Researcher: The site has a single tyrosine, at the end of a helix that neighbours a strand. It belongs to a STAS domain-containing protein from Flavobacteriaceae, possibly just one domain of it.

The target sequence is MALKITEQNGTFLVEGTINANTALNFQNHLETILNVYETLTIDIENVTEIDASGMNALRALYSNALIYNRPFYILGTGCKEVYDDFMFTNAA

The starting design, a 91-residue minibinder, is SEEARERAAKLRKARRLARILKRLERELRDGDLSDKEKKELRKEIKALHKELTEIILELVGSNPNARVEEEDFEFPEDGGGPIFTVTLAPR

Modelled complex:
């Protein structure tokens, strides 16, 4: 299954699955976008599955954004659960 | 090192292009442009988006299955940005 990223109005629409097969490419691409644009907004409304590898990629993006003080936002159905994961894992 | 210098140069170019794109997109959205001027500006924005996407793919490394899929650009009167699609295939 492929993962598609579409840029629209400064928001990156993510479609497909973020799993062991796609997570590293997802992370590398979006970390590069974050580094280049110095901000990142992603919309996960059309993401059908995020497994443990996908959550690791999202955590890494979030950590990268915090380290460099760059805005990072997640929109779409399911974003609350992702944000909850960020808050729980950052309490380590 | 020479590899680190080359990567830094690509990153600087990408950031410069991103800033230019942001300014052009603002001008398209907010400027007092004729229909002809808007059409020329959309062409320039499309070309810069393509160039920037190619540099981003180079910075991501060797992902030979990644593809840039361009859609027809639509610029709504409310200043919406262009649509640009990248497909990341499984390894």
């Amino acid at each position: 299954m492929a993962l598609k990223i579409t840029e629209q109005n400064g928001t990156f629409l993510v479609e497909g699955t973020i799993n062991a097969n796609t997570a590293l490419n997802f992370q590398n691409h979006l970390e590069t976008i974050l580094n280049v644009y110095e901000t990142l907004t992603i919309d996960i409304e059309n993401v059908t599955e995020i497994d443990a590898s996908g959550m690791n990629a999202l955590r890494a993006l979030y950590s990268n954004a915090l380290i460099y003080n760059r805005p990072f936002y997640i929109l779409g159905t399911g974003c609350k659960e992702v944000y909850d994961d960020f808050m729980f894992t950052n309490a380590a | 090192s020479e590899e680190a210098r080359e990567r830094a140069a690509k990153l600087r170019k990408a950031r410069r292009l991103a800033r230019i794109l942001k300014r052009l997109e603002r001008e398209l959205r907010d400027g007092d442009l004729s229909d002809k001027e808007k059409k020329e500006l959309r062409k320039e924005i499309k070309a810069l988006h393509k160039e920037l996407t190619e540099i981003i793919l180079e910075l991501v490394g060797s992902n030979p299955n990644a593809r840039v899929e361009e859609e027809d650009f639509e610029f709504p009167e409310d200043g919406g940005g262009p649509i640009f699609t990248v497909t990341l295939a499984p390894r």

How do they meet?

Modeller: Every complex here is a computed model, and every binding outcome a prediction rather than a measurement. The binder's two helices face the target helix ending in Tyr37, while its second strand pairs with the target strand running from Leu3 to Gln8. Each variant is compared with the incumbent, the best design so far.

Researcher: Binder Leu11, in the first helix, rests against target Asn35. What would you expect L11Q to do to binding?

Modeller: Probably weaken it greatly. No convincing complex emerges. Glutamine is polar and costlier to bury, so this helix contact likely depends on a hydrophobic side chain.

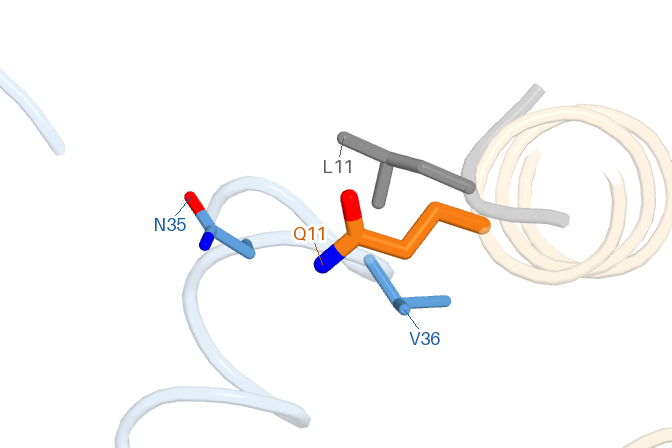
L11Q near target Asn35 and Val36, with the old side chain gray, the new one orange and target residues blue. In every panel, a dashed line is a polar contact in that particular model; a bond that most other predictions lack is treated as absent in the text.

Researcher: Binder Ala14, one turn along, sits against target Val36, and Pro82, in a loop, grazes target Glu7 and Asn9. Does A14E with P82Q improve or worsen binding?

Modeller: Worsens it severely, by prediction, leaving no reliable placement. A carboxylate might be crowded against the valine, or the loop might miss proline's rigidity. The pairing doesn't separate the two.

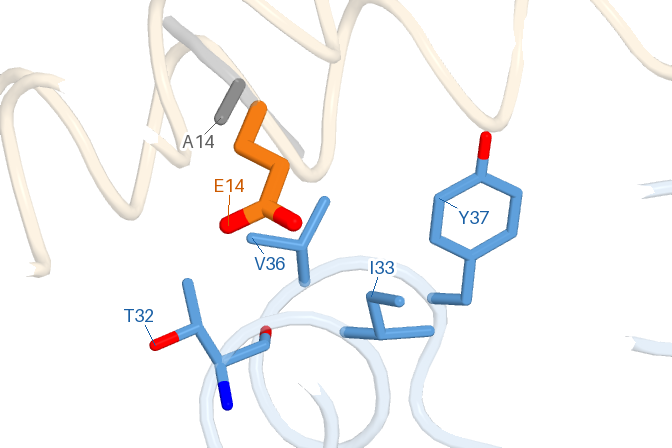
A14E laid onto the earlier design's pose, beside target Thr32, Ile33, Val36 and Tyr37.

Researcher: Binder Arg15 hydrogen-bonds to target Asn35, including its backbone, contacts Val36 and makes a salt bridge with Glu38, though target Arg70 is close. Binder Leu57, in the second helix, brushes target His29. What is the expected affinity change for R15V with L57Y?

Modeller: A large predicted decrease, with no trustworthy pose. Valine can supply neither arginine's side-chain hydrogen bonds nor its charge, but the bulkier tyrosine could also be responsible.

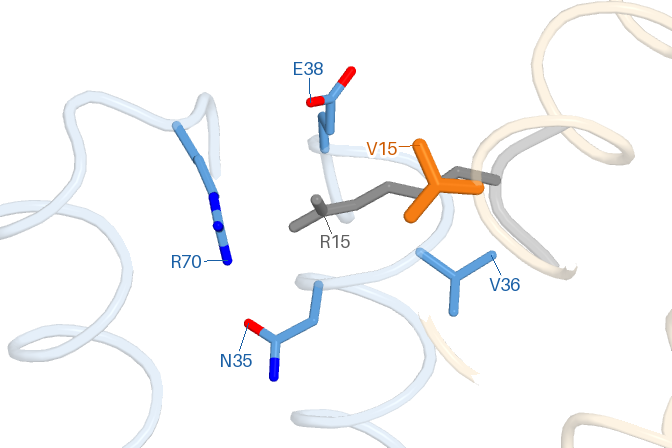
R15V with target Asn35, Val36, Glu38 and Arg70.

Researcher: Binder Val86, in the second strand, pairs through its backbone with target Ile5. What should V86N do?

Modeller: Probably weaken binding. The binder shifts, and Asn86 contacts target Leu3 and pairs with its backbone instead. Valine's branched, hydrophobic side chain favors strands, so it may help hold the original alignment.

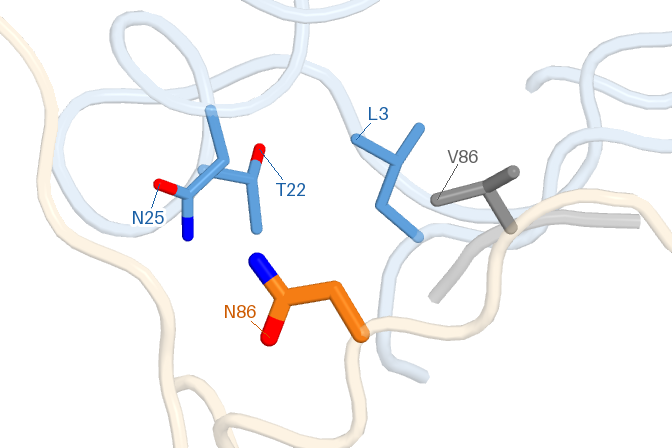
V86N, with the old binder laid onto the new pose, near target Leu3, Thr22 and Asn25.

Researcher: Does R15Y with A89G improve or worsen binding? Binder Arg15 has that network around target Asn35 and Glu38, and Ala89, in the terminal loop, has a backbone hydrogen bond to target Asn25.

Modeller: It is predicted to worsen it sharply, and the binder's position becomes uncertain. Tyrosine, like valine, cannot make the salt bridge. That points toward Arg15, although glycine could also loosen the tail.

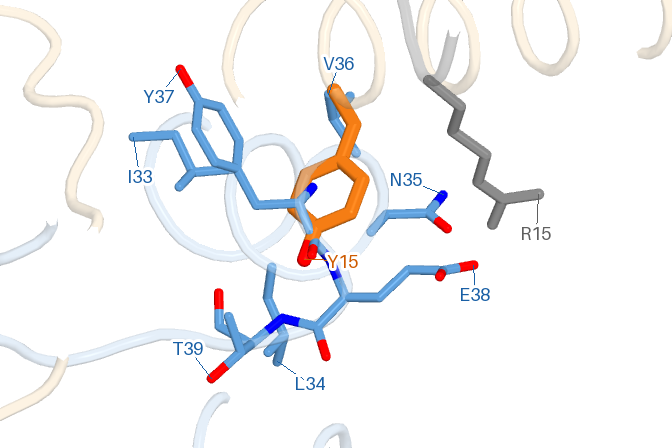
R15Y laid onto the earlier design's pose, beside target Ile33 through Thr39.

Researcher: Binder Leu88 ends the second strand, pairing with target Leu3's backbone and lying against Asn25 and His29. What is the expected affinity change for L88A?

Modeller: A modelled decrease. The pose moves, placing Ala88 against target Met1 and Asn21, while binder Pro82 pairs with target Glu7. Leucine's reach to the target helix probably anchors the strand, and a methyl group is too short.

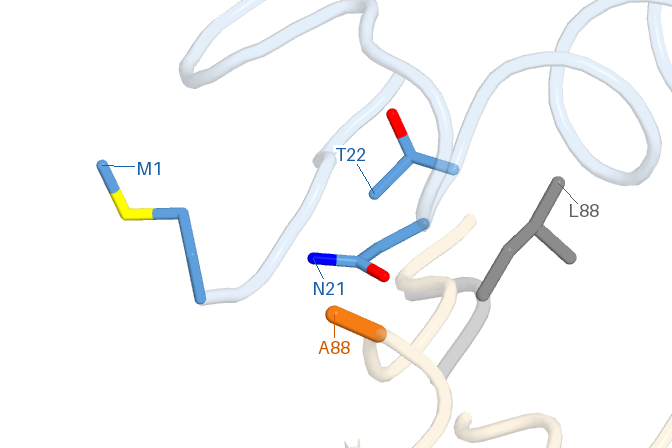
L88A, with the old binder laid onto the new pose, near target Met1, Asn21 and Thr22.

Researcher: Back at binder Val86, the backbone partner of target Ile5, what would V86K do?

Modeller: Probably weaken binding, though this prediction is less certain. Lys86 lies against target His29 and loses the Ile5 pairing, while binder Arg19 gains a salt bridge to target Glu38. Like asparagine, lysine seems a poor substitute for a compact hydrophobic strand residue.

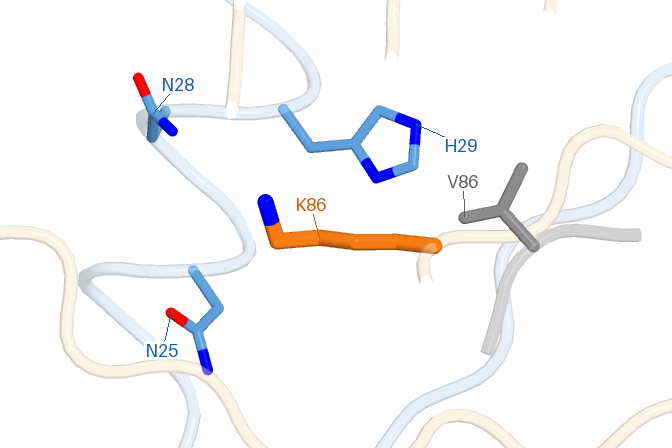
V86K, with the old binder laid onto the new pose, near target Asn25, Asn28 and His29.

Researcher: Binder Gly81, in the loop before that strand, has a backbone hydrogen bond to target Asn9. Does G81L improve or worsen binding?

Modeller: Improves it, in the prediction, and this variant becomes the incumbent. Leu81 itself only skims Asn9. Elsewhere, binder Arg19 forms a salt bridge with target Glu38, binder Lys22 meets target Tyr37, and binder Arg91 pairs with target Asn21's backbone. Leucine may restrict the loop helpfully, but the local contacts don't explain the gain.

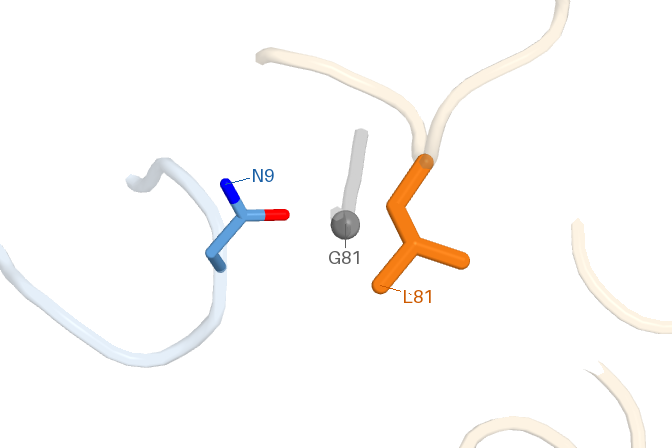
G81L beside target Asn9.

Researcher: Binder Asn63, in a loop, lightly touches target Asn28, and the terminal Arg91 has that backbone bond to target Asn21. What is the expected affinity change for N63S with R91N?

Modeller: A predicted increase, so both join G81L in the incumbent. Ser63 makes no lasting contact. Asn91 keeps the Asn21 bond, adds hydrogen bonds to the backbones of target Ala20, Leu24 and Asn25, and nestles against Asn21, Thr22 and Leu24. The Arg19 salt bridge disappears. A short amide plausibly suits the exposed backbone where the target helix begins, though neither mutation is isolated.

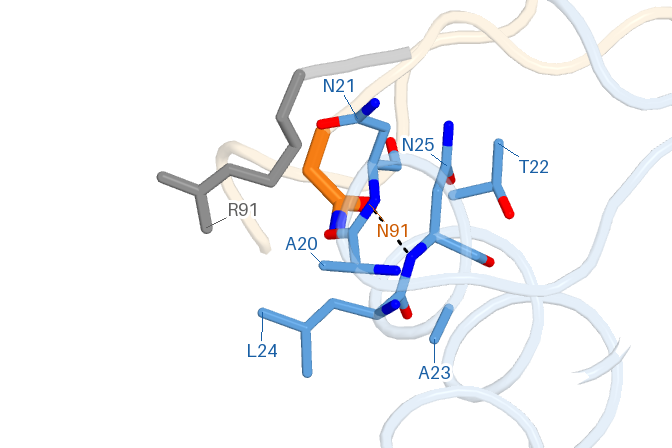
R91N with target Ala20 through Asn25.

Researcher: In the second strand, binder Ile83 lies against target Gln8, and Phe84 pairs with target Glu7's backbone. What would you expect from I83S with F84I?

Modeller: Probably weaker binding. Ser83 only grazes target Thr6, Glu7 and Gln8, while Ile84 keeps the pairing. Binder His49 gains a hydrogen bond to Glu7, but binder Arg29 loses one to target Asn9, and binder Ile56 leaves target Ile33. Both side chains shrink, so either could loosen the packing.

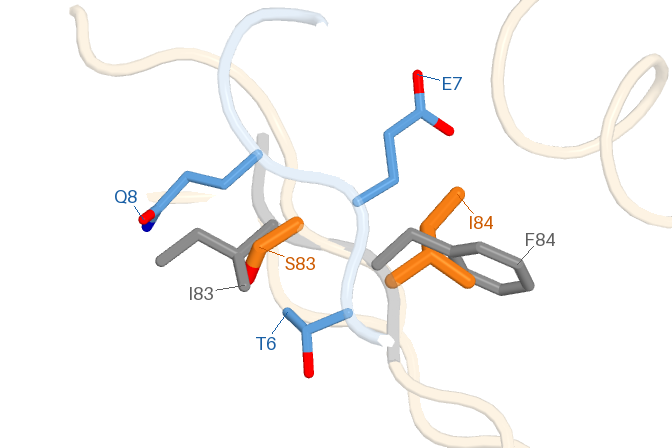
F84I and I83S with target Thr6, Glu7 and Gln8.

Researcher: Binder Asp35 and His49, both in the second helix, have no persistent target contact. Does D35K with H49L improve or worsen binding?

Modeller: Worsens it greatly, as modelled. Lys35 stays clear of the target, and Leu49 brushes target Glu7 and Tyr37. Hydrogen bonds vanish between binder Arg29 and target Asn9, and between binder Leu81's backbone and target Gln8. The effect may be indirect, and this variant alone cannot assign it.

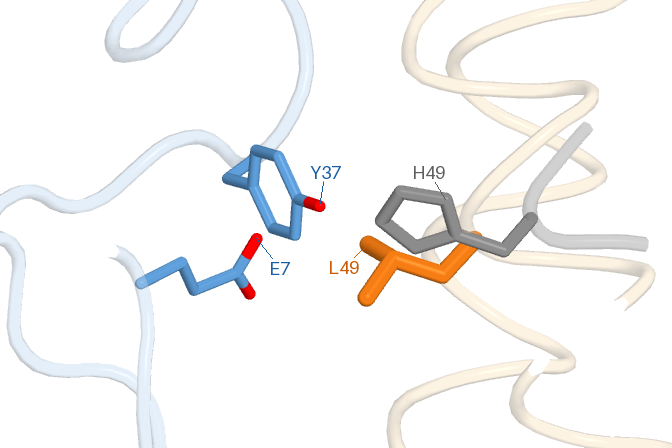
H49L with target Glu7 and Tyr37.

Researcher: What is the expected affinity change for H49L with A89F? Binder His49 has no regular partner, while Ala89's backbone bonds to target Asn25.

Modeller: A large computed decrease. Phe89 lies against target Ala2 and loses the Asn25 bond, and binder Asn91 loses its bond to target Ala20. The Arg29 and Leu81 bonds go again. The ring may displace the tail, but the shared H49L is also a suspect.

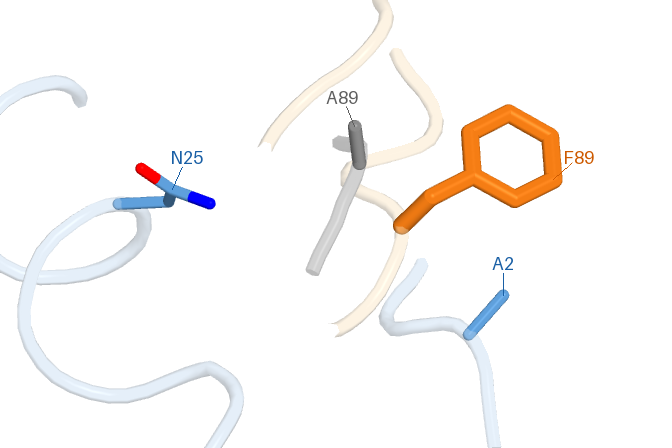
A89F with target Ala2 and Asn25.

Researcher: What would H49L do alone, replacing just that binder histidine with no steady contact?

Modeller: Probably weaken binding greatly, so it could account for both paired results. Leu49 again skims target Glu7 and Tyr37, the same two hydrogen bonds disappear, and binder Ile56 leaves target Ile33. A polar residue may suit the neighborhood of Glu7's carboxylate, or histidine may support the binder's fold. Direct contacts don't explain so large a loss.

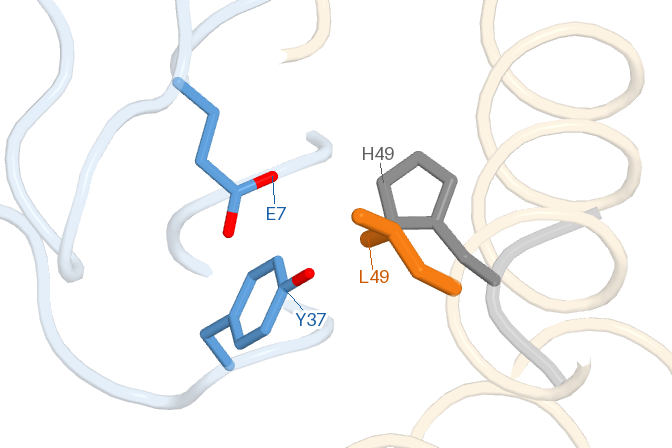
H49L alone, with target Glu7 and Tyr37.

Researcher: Binder Val60, in the second helix, sits against target Thr32, and Phe84 pairs with target Glu7. Does V60A with F84I improve or worsen binding?

Modeller: It is predicted to worsen it. Ala60 contacts target Asn28 instead, and Ile84 stays paired. Binder His49 bonds to Glu7, but binder Leu11 and Arg15 lose packing against target Val36 and Glu38, respectively. The helices seem to settle differently, through either mutation or both.

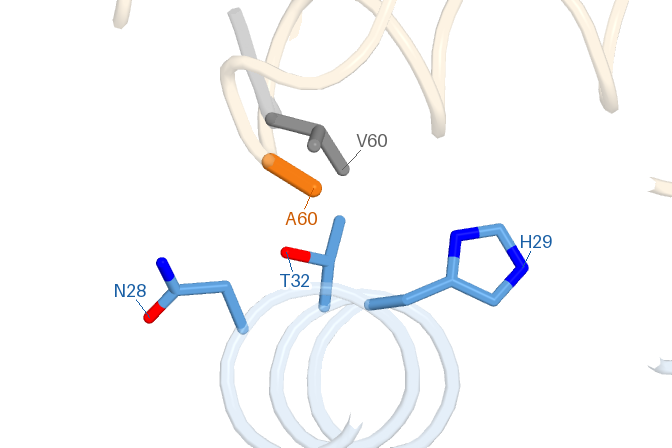
V60A with target Asn28, His29 and Thr32.

Researcher: And the expected affinity change for F84I alone, at that backbone partner of target Glu7?

Modeller: A predicted decrease. The pairing survives, but binder Arg29 loses target Asn9 and binder Ile56 loses target Ile33. Since the backbone bond is intact, the aromatic ring probably matters for shape, perhaps by spacing the strand against the binder's helices.

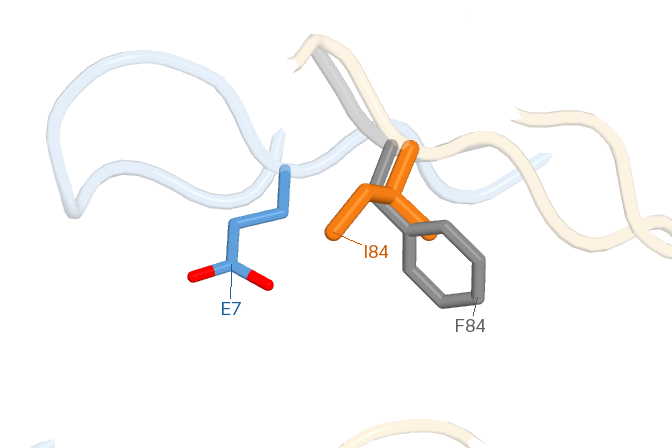
F84I beside target Glu7.

Researcher: What would V60A with I83S do, given that binder Val60 contacts target Thr32 and Ile83 contacts target Gln8?

Modeller: Probably weaken binding. Ala60 moves to target Asn28, while Ser83 still meets Gln8. Binder Ile56 trades target Val36 for Thr32, and binder Leu81 loses its Gln8 bond. Reduced hydrophobic bulk is a plausible cause, but serine's share is unknown.

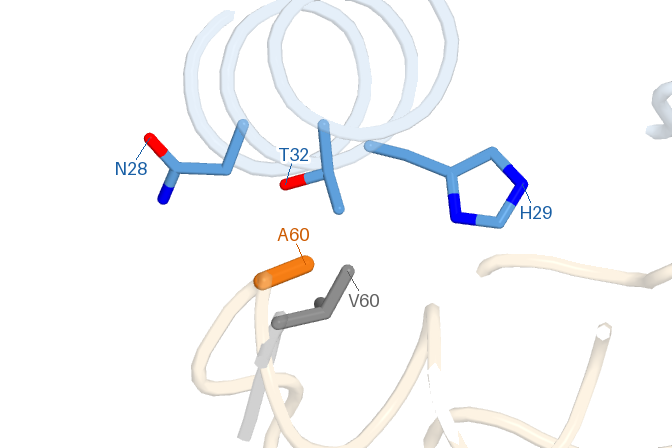
V60A in the variant with I83S, near target Asn28, His29 and Thr32.

Researcher: Does V60A alone, at that contact with target Thr32, improve or worsen binding?

Modeller: Worsens it, by prediction. Ala60 makes only glancing contact with target Asn28, His29 and Thr32, and the binder's Arg29 and Leu81 hydrogen bonds go. Alanine likely underfills the space between the helices, consistent with both paired variants.

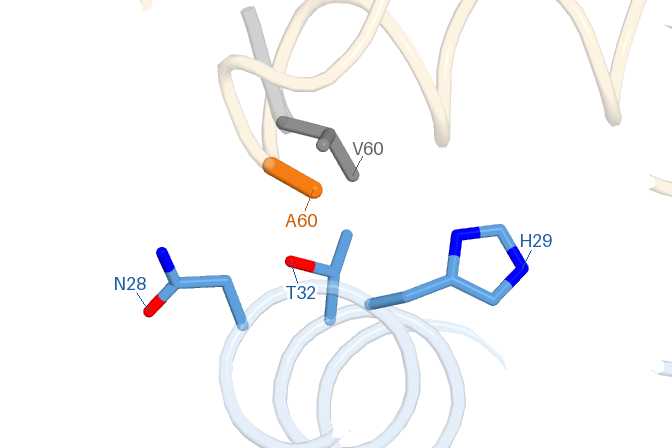
V60A alone, with target Asn28, His29 and Thr32.

Researcher: Binder Gly80, in the loop next to Leu81, has no consistent target contact. What is the expected affinity change for G80E?

Modeller: A modelled decrease. Glu80 just brushes target Gln8. Binder His49 and Ser63 gain hydrogen bonds to target Glu7 and Asn28, respectively, while binder Ile56 leaves target Ile33. The loop may need glycine's flexibility, or the added charge may sit poorly near Glu7. The contacts don't settle it.

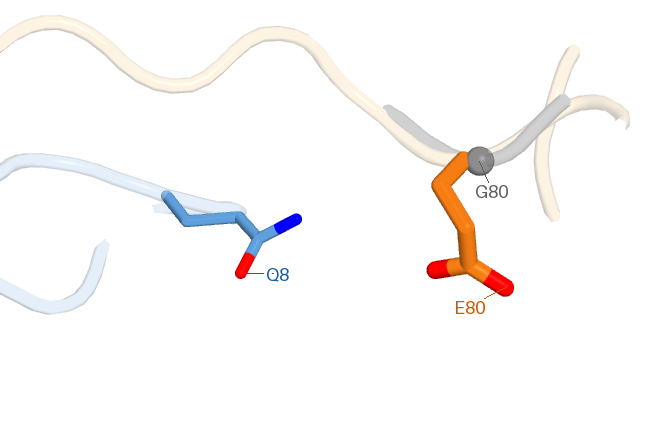
G80E beside target Gln8.

Researcher: Which design comes out best overall?

Modeller: The incumbent carrying G81L, N63S and R91N, which has a confidently modelled interface and is predicted to bind far better than the start.

Its sequence is SEEARERAAKLRKARRLARILKRLERELRDGDLSDKEKKELRKEIKALHKELTEIILELVGSSPNARVEEEDFEFPEDGGLPIFTVTLAPN

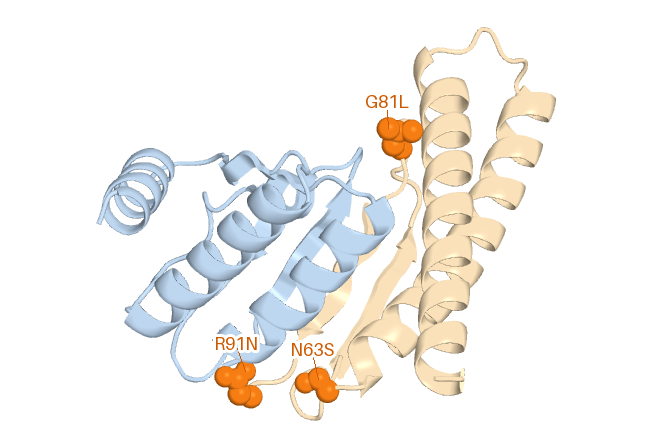
The whole final complex, with the target pale blue, the binder pale orange and side chains that differ from the start as orange spheres.

Researcher: What does this target want from a binder?

Modeller: The predictions favor a paired strand backed by hydrophobic helix contacts. Along the strand, binder Phe84, Val86 and Leu88 pair with target Glu7, Ile5 and Leu3, and their side chains matter too: an aromatic ring, a branched hydrophobe and a leucine long enough to reach the target helix.

Against the target's Thr32 to Tyr37 stretch, they favor keeping binder Leu11 and Val60, alongside Ala14, Leu52, Ile56 and Leu59. Binder Arg15 supplies hydrogen bonds to target Asn35 and a charge for Glu38, although it is only ever replaced alongside another mutation.

At the edges, they favor leucine at binder position 81 and, together with Ser63, a short amide at 91 facing the target's backbone. They disfavor polar replacements at 11 and 86, smaller side chains at 60, 84 and 88, leucine at 49 and glutamate at 80. Binder His49 and Gly80 look worth keeping even without steady target contacts.